# Side-chain changes in a minibinder against bacterial methylenetetrahydrofolate reductase

Target, a bacterial methylenetetrahydrofolate reductase or one domain of it: MNHGIDIAGNSFSPPVALTICVGANPVAADLEREIERFKKKVDAGAEYVITQPVFEPKMLLEFMEATKSHRIPIVAGIWPFTSFKNAEFMANEVPGVVVPEALLKRMSAGKTREAGIRIGIEIAREMIETISPYVAGFAISAPFGNVKIALASLGKIGLDEVD

Starting minibinder, 79 residues: LEELEELFSRPIRFRVPVSEVPERVNEVLRRNGVSIVLPFRRPFTEDTVIVINLGDRVIIIQVKRREDGTADVEIYLDD

Computed backbone of the complex, before any changes:
């Protein structure tokens, strides 16, 4: 689907082989339909996938098993929580994601802004560590404009460096 | 094809309007021998870090939104 990005009128100098990347939702409400659509995208030339945020490794791994006949590299979507309200918003207001009740309970223990951010980063680190052997990368969204949360989730900076 | 040995030898940094980030990132990746076209179906509404494992190296893309509607973007190899 994506084409070369030269919409400003500049011409490509040499031809470049393009790698087509598509989206997928491992926890779609109609998972059988999502799997079918995914396979059609791969048959049509998709070469990489970026998923909607997944909050439990089993959900991603089961999607990967169900689509193993059409294996392409997967970039996992990761969304670190920053507070209980933030996690509740994701669970209740964002279509196409599933937040396990255990994570909501875990986030409810965060009594301060700093504690909520730390727990959210810890959850994201656990997800990343568990799935990293199986994925080609991560797309980590930093809620509310703090890229340090995404970097801390990757382990590139310490929890104490997130302000 | 041609400048493979020096690609990403230092971080690539730029500032563009948020709406232009997907196109500019894909252009930088292409110029540096990474032929992945990332699907940005929505504007960057949040700061984002994207990690792409190419087997022999890992690319990191950091997008930090500014209040004026621009974003600071940094693209580099993760050693």

The site combined target strands with neighboring helices and loops. Binder D47, V49, V51 and N53, in and beside strand 2, paired backbone to backbone with target A142, I140, F138 and A136. The preceding binder loop met target T19, C21, Y48 and I50, while strand 3 lay against the target helix bearing V147 and L151.

All structures and binding outcomes here were computed rather than measured. Each mutant was built from and compared with the template, the best design up to that point. Residues belong to the binder unless marked as the target's.

(1) Applied to the starting binder, I52L/K64Q was predicted to be strongly beneficial for binding. Position 52, in strand 2, kept a light contact with target A136 and traded one with target Y48 for V75. In strand 3, Q64 rested on target V147 as the lysine had. Removing a charge beside that valine may have helped, but such similar contacts left the large gain unexplained. This mutant became the template.

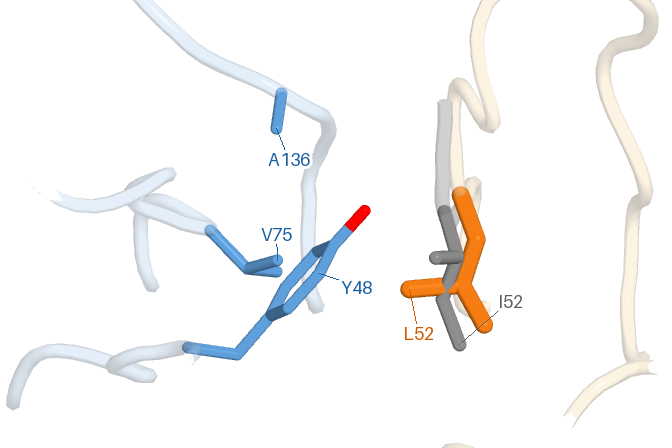
I52L beside target Y48, V75 and A136, with the old side chain gray, the new one orange and target residues blue. Only one of the repeated predictions is pictured each time, with dashes for its possible hydrogen bonds; some don't hold up in repeat predictions, and the text doesn't count them.

(2) The modeled complex suggested that R41N/R42K loosened binding relative to the template. Loop position 41 grazed target V22 instead of G4, and neither side chain at 42 held a contact. The binder shifted, bringing P39 against target Y48 and breaking the hydrogen bonds from S35 to target A17 and T19. The effect may therefore have been indirect, and the template was kept.

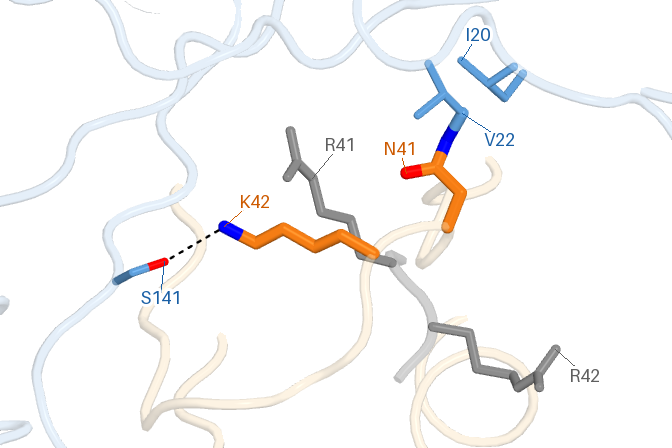
R41N/R42K with target I20, V22 and S141, the old binder superimposed on the new pose.

(3) In the presence of R42Q/E46M, predicted binding appeared essentially unaffected. Position 42 stayed clear of the target. In the same loop, methionine gave up the glutamate's hydrogen bonds to target W79 and S141 but packed against both and target A142, while D47 gained hydrogen bonds to the target backbone at G145 and N146. Gains and losses plausibly balanced, and neither change was retained.

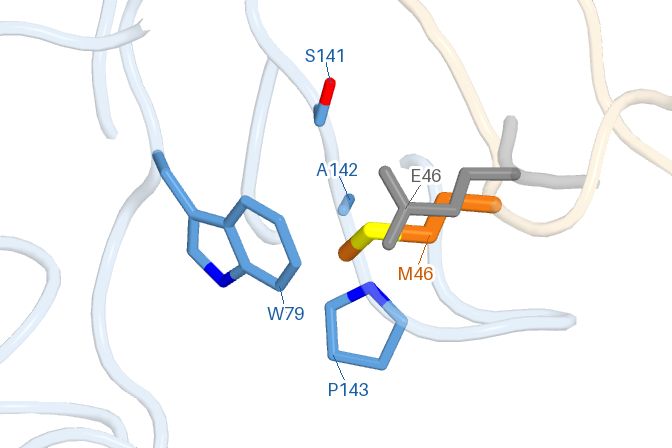
E46M with target W79, S141, A142 and P143.

(4) Predicted affinity after P39Q/E46H stood far below that of the template. P39 had covered the nonpolar target residues C21 and I50, and E46 had bonded to target W79 and S141. The mutant could not be placed reliably and was dropped. Since position 46 had tolerated methionine, losing the rigid, nonpolar proline was the likelier cause, though this was not isolated.

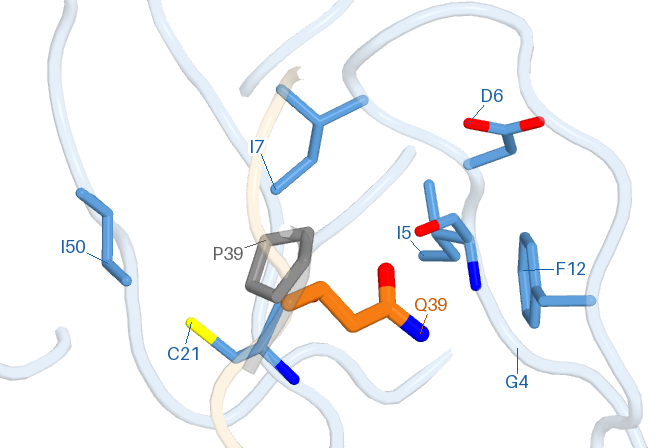
P39Q with nearby target residues, including F12, C21 and I50.

(5) Applied to the template, I50V/Q62K/Y76D was predicted to be severely detrimental. It shortened the strand 2 side chain lying on target A139 and put charges at two positions near target L151, which Q62 had packed against and Y76, in strand 4, had skimmed. Any of these could have disturbed nonpolar packing. No dependable binding mode emerged, and the template stood.

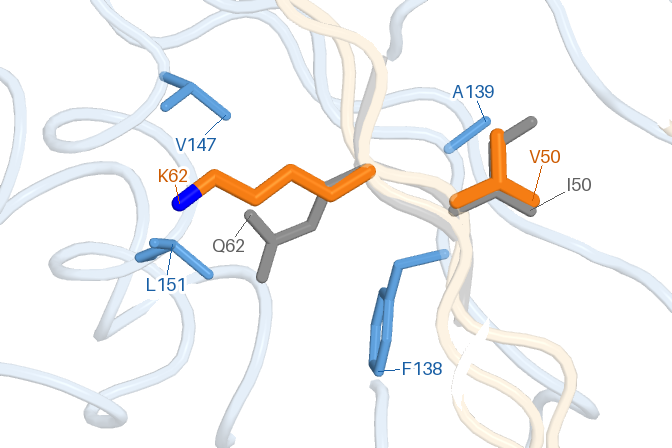
I50V/Q62K with target F138, A139, V147 and L151, the mutant superimposed on the earlier pose.

(6) Modeling suggested that P39Y/R41S/Y76I greatly loosened binding. Of the three original residues, only P39 had made substantial contact, and tyrosine may have been too bulky for its place on target C21 and I50. The mutant's position was too uncertain to confirm this, and it was set aside.

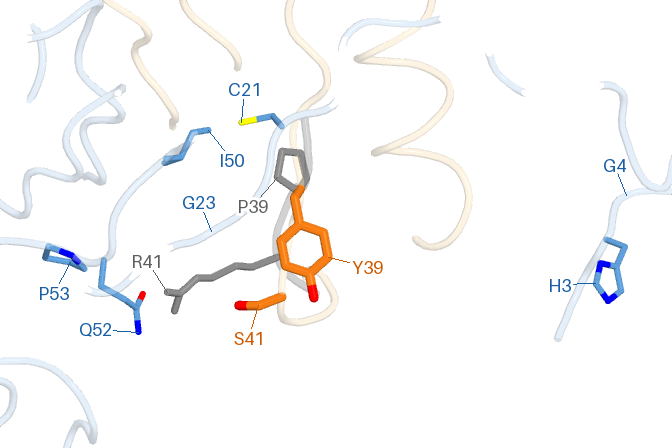
P39Y/R41S with nearby target residues, including G4, C21, I50 and Q52.

(7) With S35A/R41E/I50E, computed binding appeared sharply diminished. Alanine lacked the hydrogen bonds of loop residue S35 to target A17 and T19 and merely leaned on the latter, while E41 found no lasting partner. The binder took a different pose, with E50 bonding to target S141 instead of covering target A139, a small nonpolar residue probably ill suited to a carboxylate. The template was unchanged.

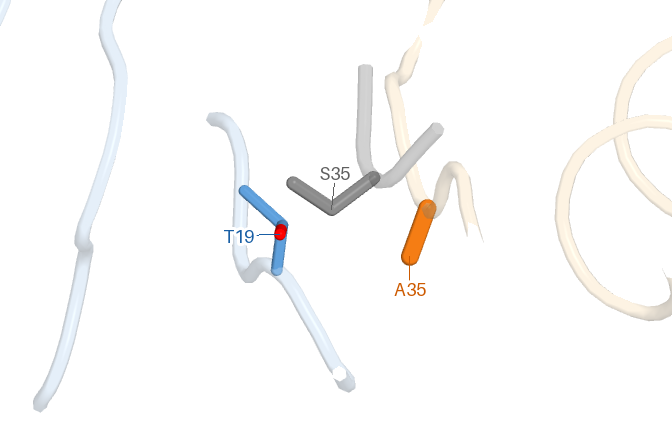
S35A with target T19, the old binder superimposed on the new pose.

(8) Expected affinity after I36V/L38V fell below that of the template. Both loop side chains became shorter: position 36 kept target Y48 but lost target T19, and position 38 no longer brushed target I50. The binder moved, and S35 lost its hydrogen bonds. Valine perhaps gave too little reach to seat this loop, and the pair was discarded.

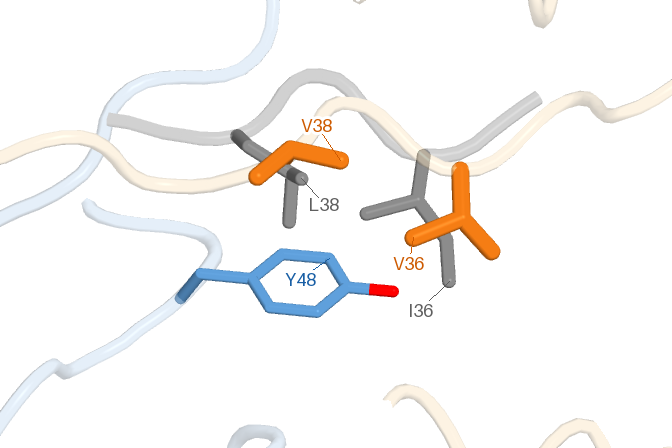
I36V/L38V with target Y48, the old binder superimposed on the new pose.

(9) S35D/T48E was predicted to be detrimental to binding. D35 still bonded to target T19 through its backbone but lost the serine's contacts with target A17 and L18. E48, in strand 2, only skirted target A139 through A142, much as threonine had skirted part of that stretch. Two charges without salt-bridge partners may have been costly to desolvate. Neither was kept.

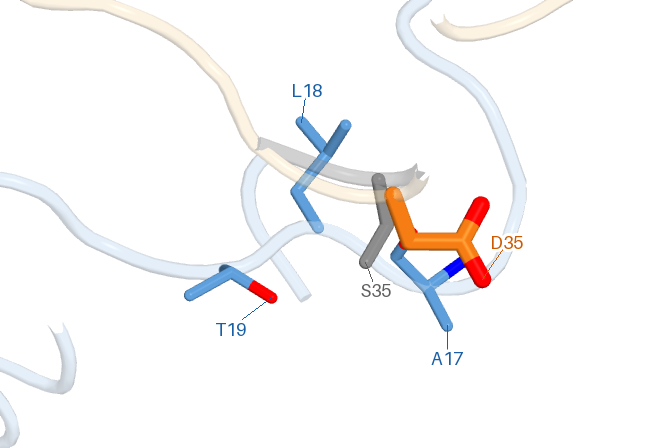
S35D with target A17, L18 and T19.

(10) Modeling indicated that R42H/Y76H made binding much looser than in the template. R42 had held no stable contact, Y76 had only just reached target L151, and the mutant had no well-defined placement. The contacts did not explain the loss, and the template remained.

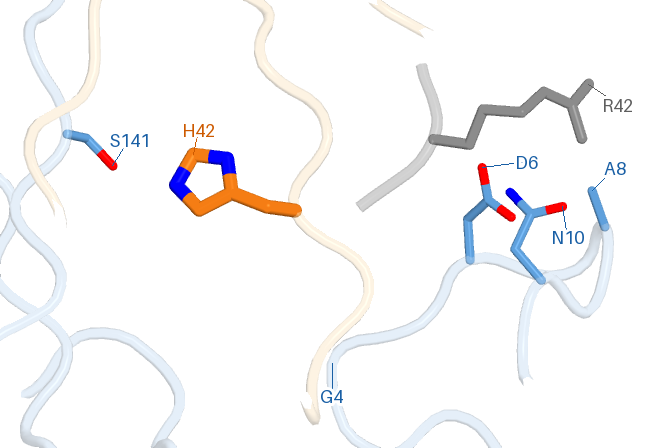
R42H with target G4, D6, A8, N10 and S141, the mutant superimposed on the earlier pose.

(11) In the presence of R42K/I50S/D78V, modeled binding appeared greatly diminished. Position 42 had no contact to lose, but serine removed the nonpolar bulk over target A139, and valine could not replace the salt bridge from loop residue D78 to target K156. Either loss could explain why no reliable complex was found. The mutant was dropped.

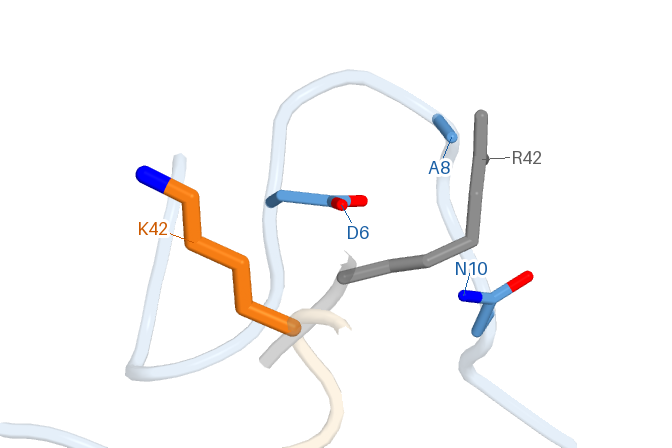
R42K with target D6, A8 and N10, the mutant superimposed on the earlier pose.

(12) Predicted affinity after F40M/D47S stood above that of the template. Loop position 40 made no persistent contact before or after. S47 preserved the backbone pairing with target A142 and the packing on target G145, though not on target V147. Q64 gained a hydrogen bond to the backbone of target G145, while the bonds from S35 to target A17 and E46 to target W79 disappeared. A small, neutral residue at 47 may have suited this target loop better. Both changes were carried forward.

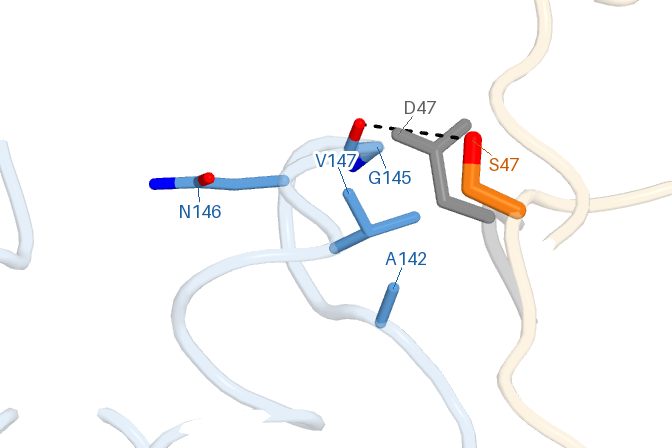
D47S with target A142, G145, N146 and V147.

(13) Applied to this template, V37A/Q62V was predicted to be roughly neutral. Loop residue A37 stayed on target T19 and made backbone hydrogen bonds to target L18 and Y48, while position 62 moved from target L151 to V147. A shift in pose brought L1 and L4 onto the target but broke the salt bridge between D78 and target K156. These exchanges apparently canceled, and the template was kept.

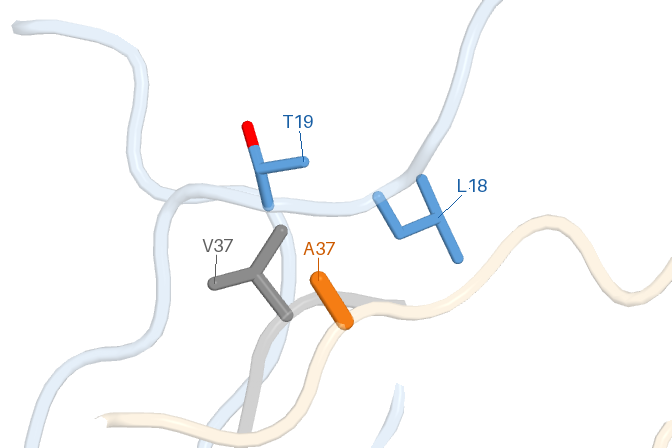
V37A with target L18 and T19.

(14) The modeled complex suggested that I36L/R42F/T48M tightened binding. L36 maintained the packing on target Y48. F42 settled on target I50, whereas arginine had only grazed target Q52. M48 exchanged the threonine's hydrogen bond to the backbone of target I140 for packing across target A139, I140 and S141. Added nonpolar burial was a likely reason, although no single change could be credited. This mutant became the template.

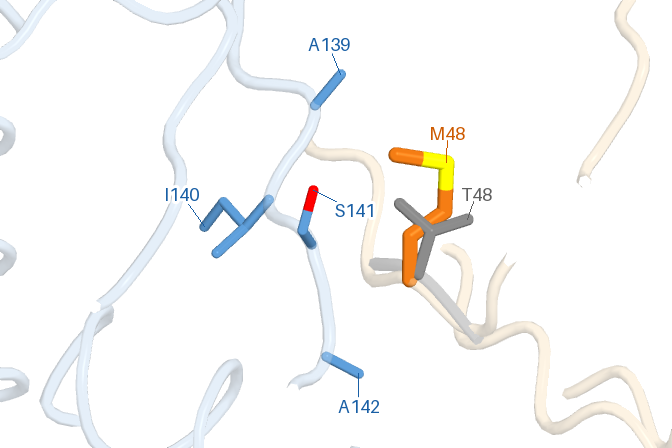
T48M with target A139, I140, S141 and A142.

(15) With E23R/V37P/V58S, predicted binding appeared about the same. Positions 23, in helix 2, and 58, in strand 3, stayed out of regular contact. P37 kept the backbone hydrogen bond to target Y48, consistent with bonding through the carbonyl, and added packing on target T19. The changes were not adopted.

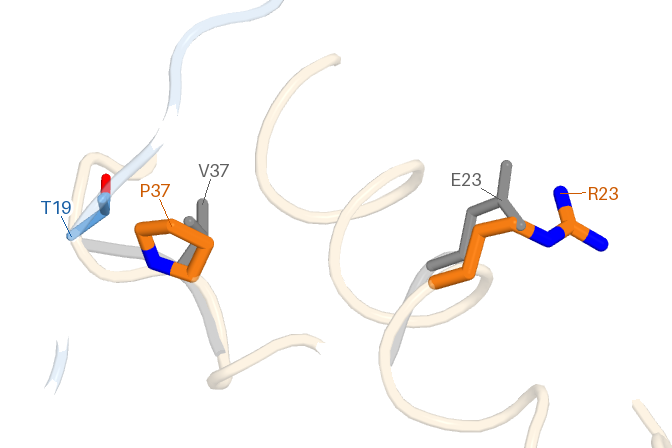
V37P/E23R with target T19.

The best design was mutant 14, which carried I36L/F40M/R42F/D47S/T48M/I52L/K64Q. It was predicted to bind far better than the starting binder, through a confidently modeled interface.

Final sequence: LEELEELFSRPIRFRVPVSEVPERVNEVLRRNGVSLVLPMRFPFTESMVIVLNLGDRVIIIQVQRREDGTADVEIYLDD

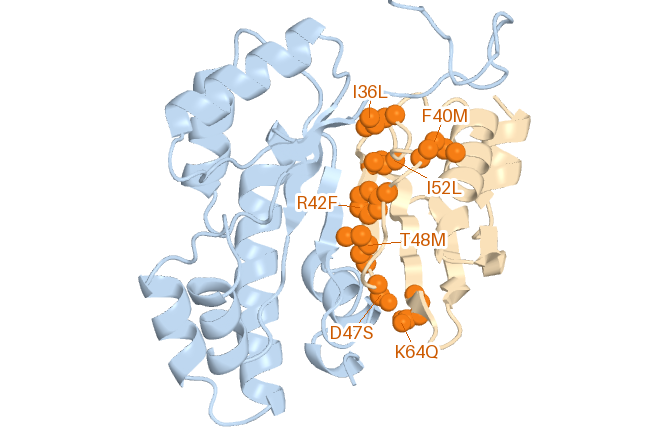
The final complex, with the target pale blue, the binder pale orange and side chains that differ from the start as orange spheres.

The predictions favored a binder whose backbone at 47, 49, 51 and 53 paired with target A136 through A142, with nonpolar side chains at 48 through 51. V49 and V51 reached the target helix at A150, L151 and L154. In the loop, L36, P39 and F42 together covered the hydrophobic patch of target C21, Y48 and I50. Neutral polar residues were favored at 47 and 64, near target G145 and V147, and D78 supplied an acid for target K156. Positions 37, 46 and 62 tolerated some substitution.

The predictions disfavored replacing P39, I50 or Y76, since every such mutant fared far worse, even though Y76 made little contact. Losses also accompanied valines at 36 and 38, acids at 48 or 50, and replacements of S35 or R41. Because every mutant combined changes, these preferences for individual positions remain inferences.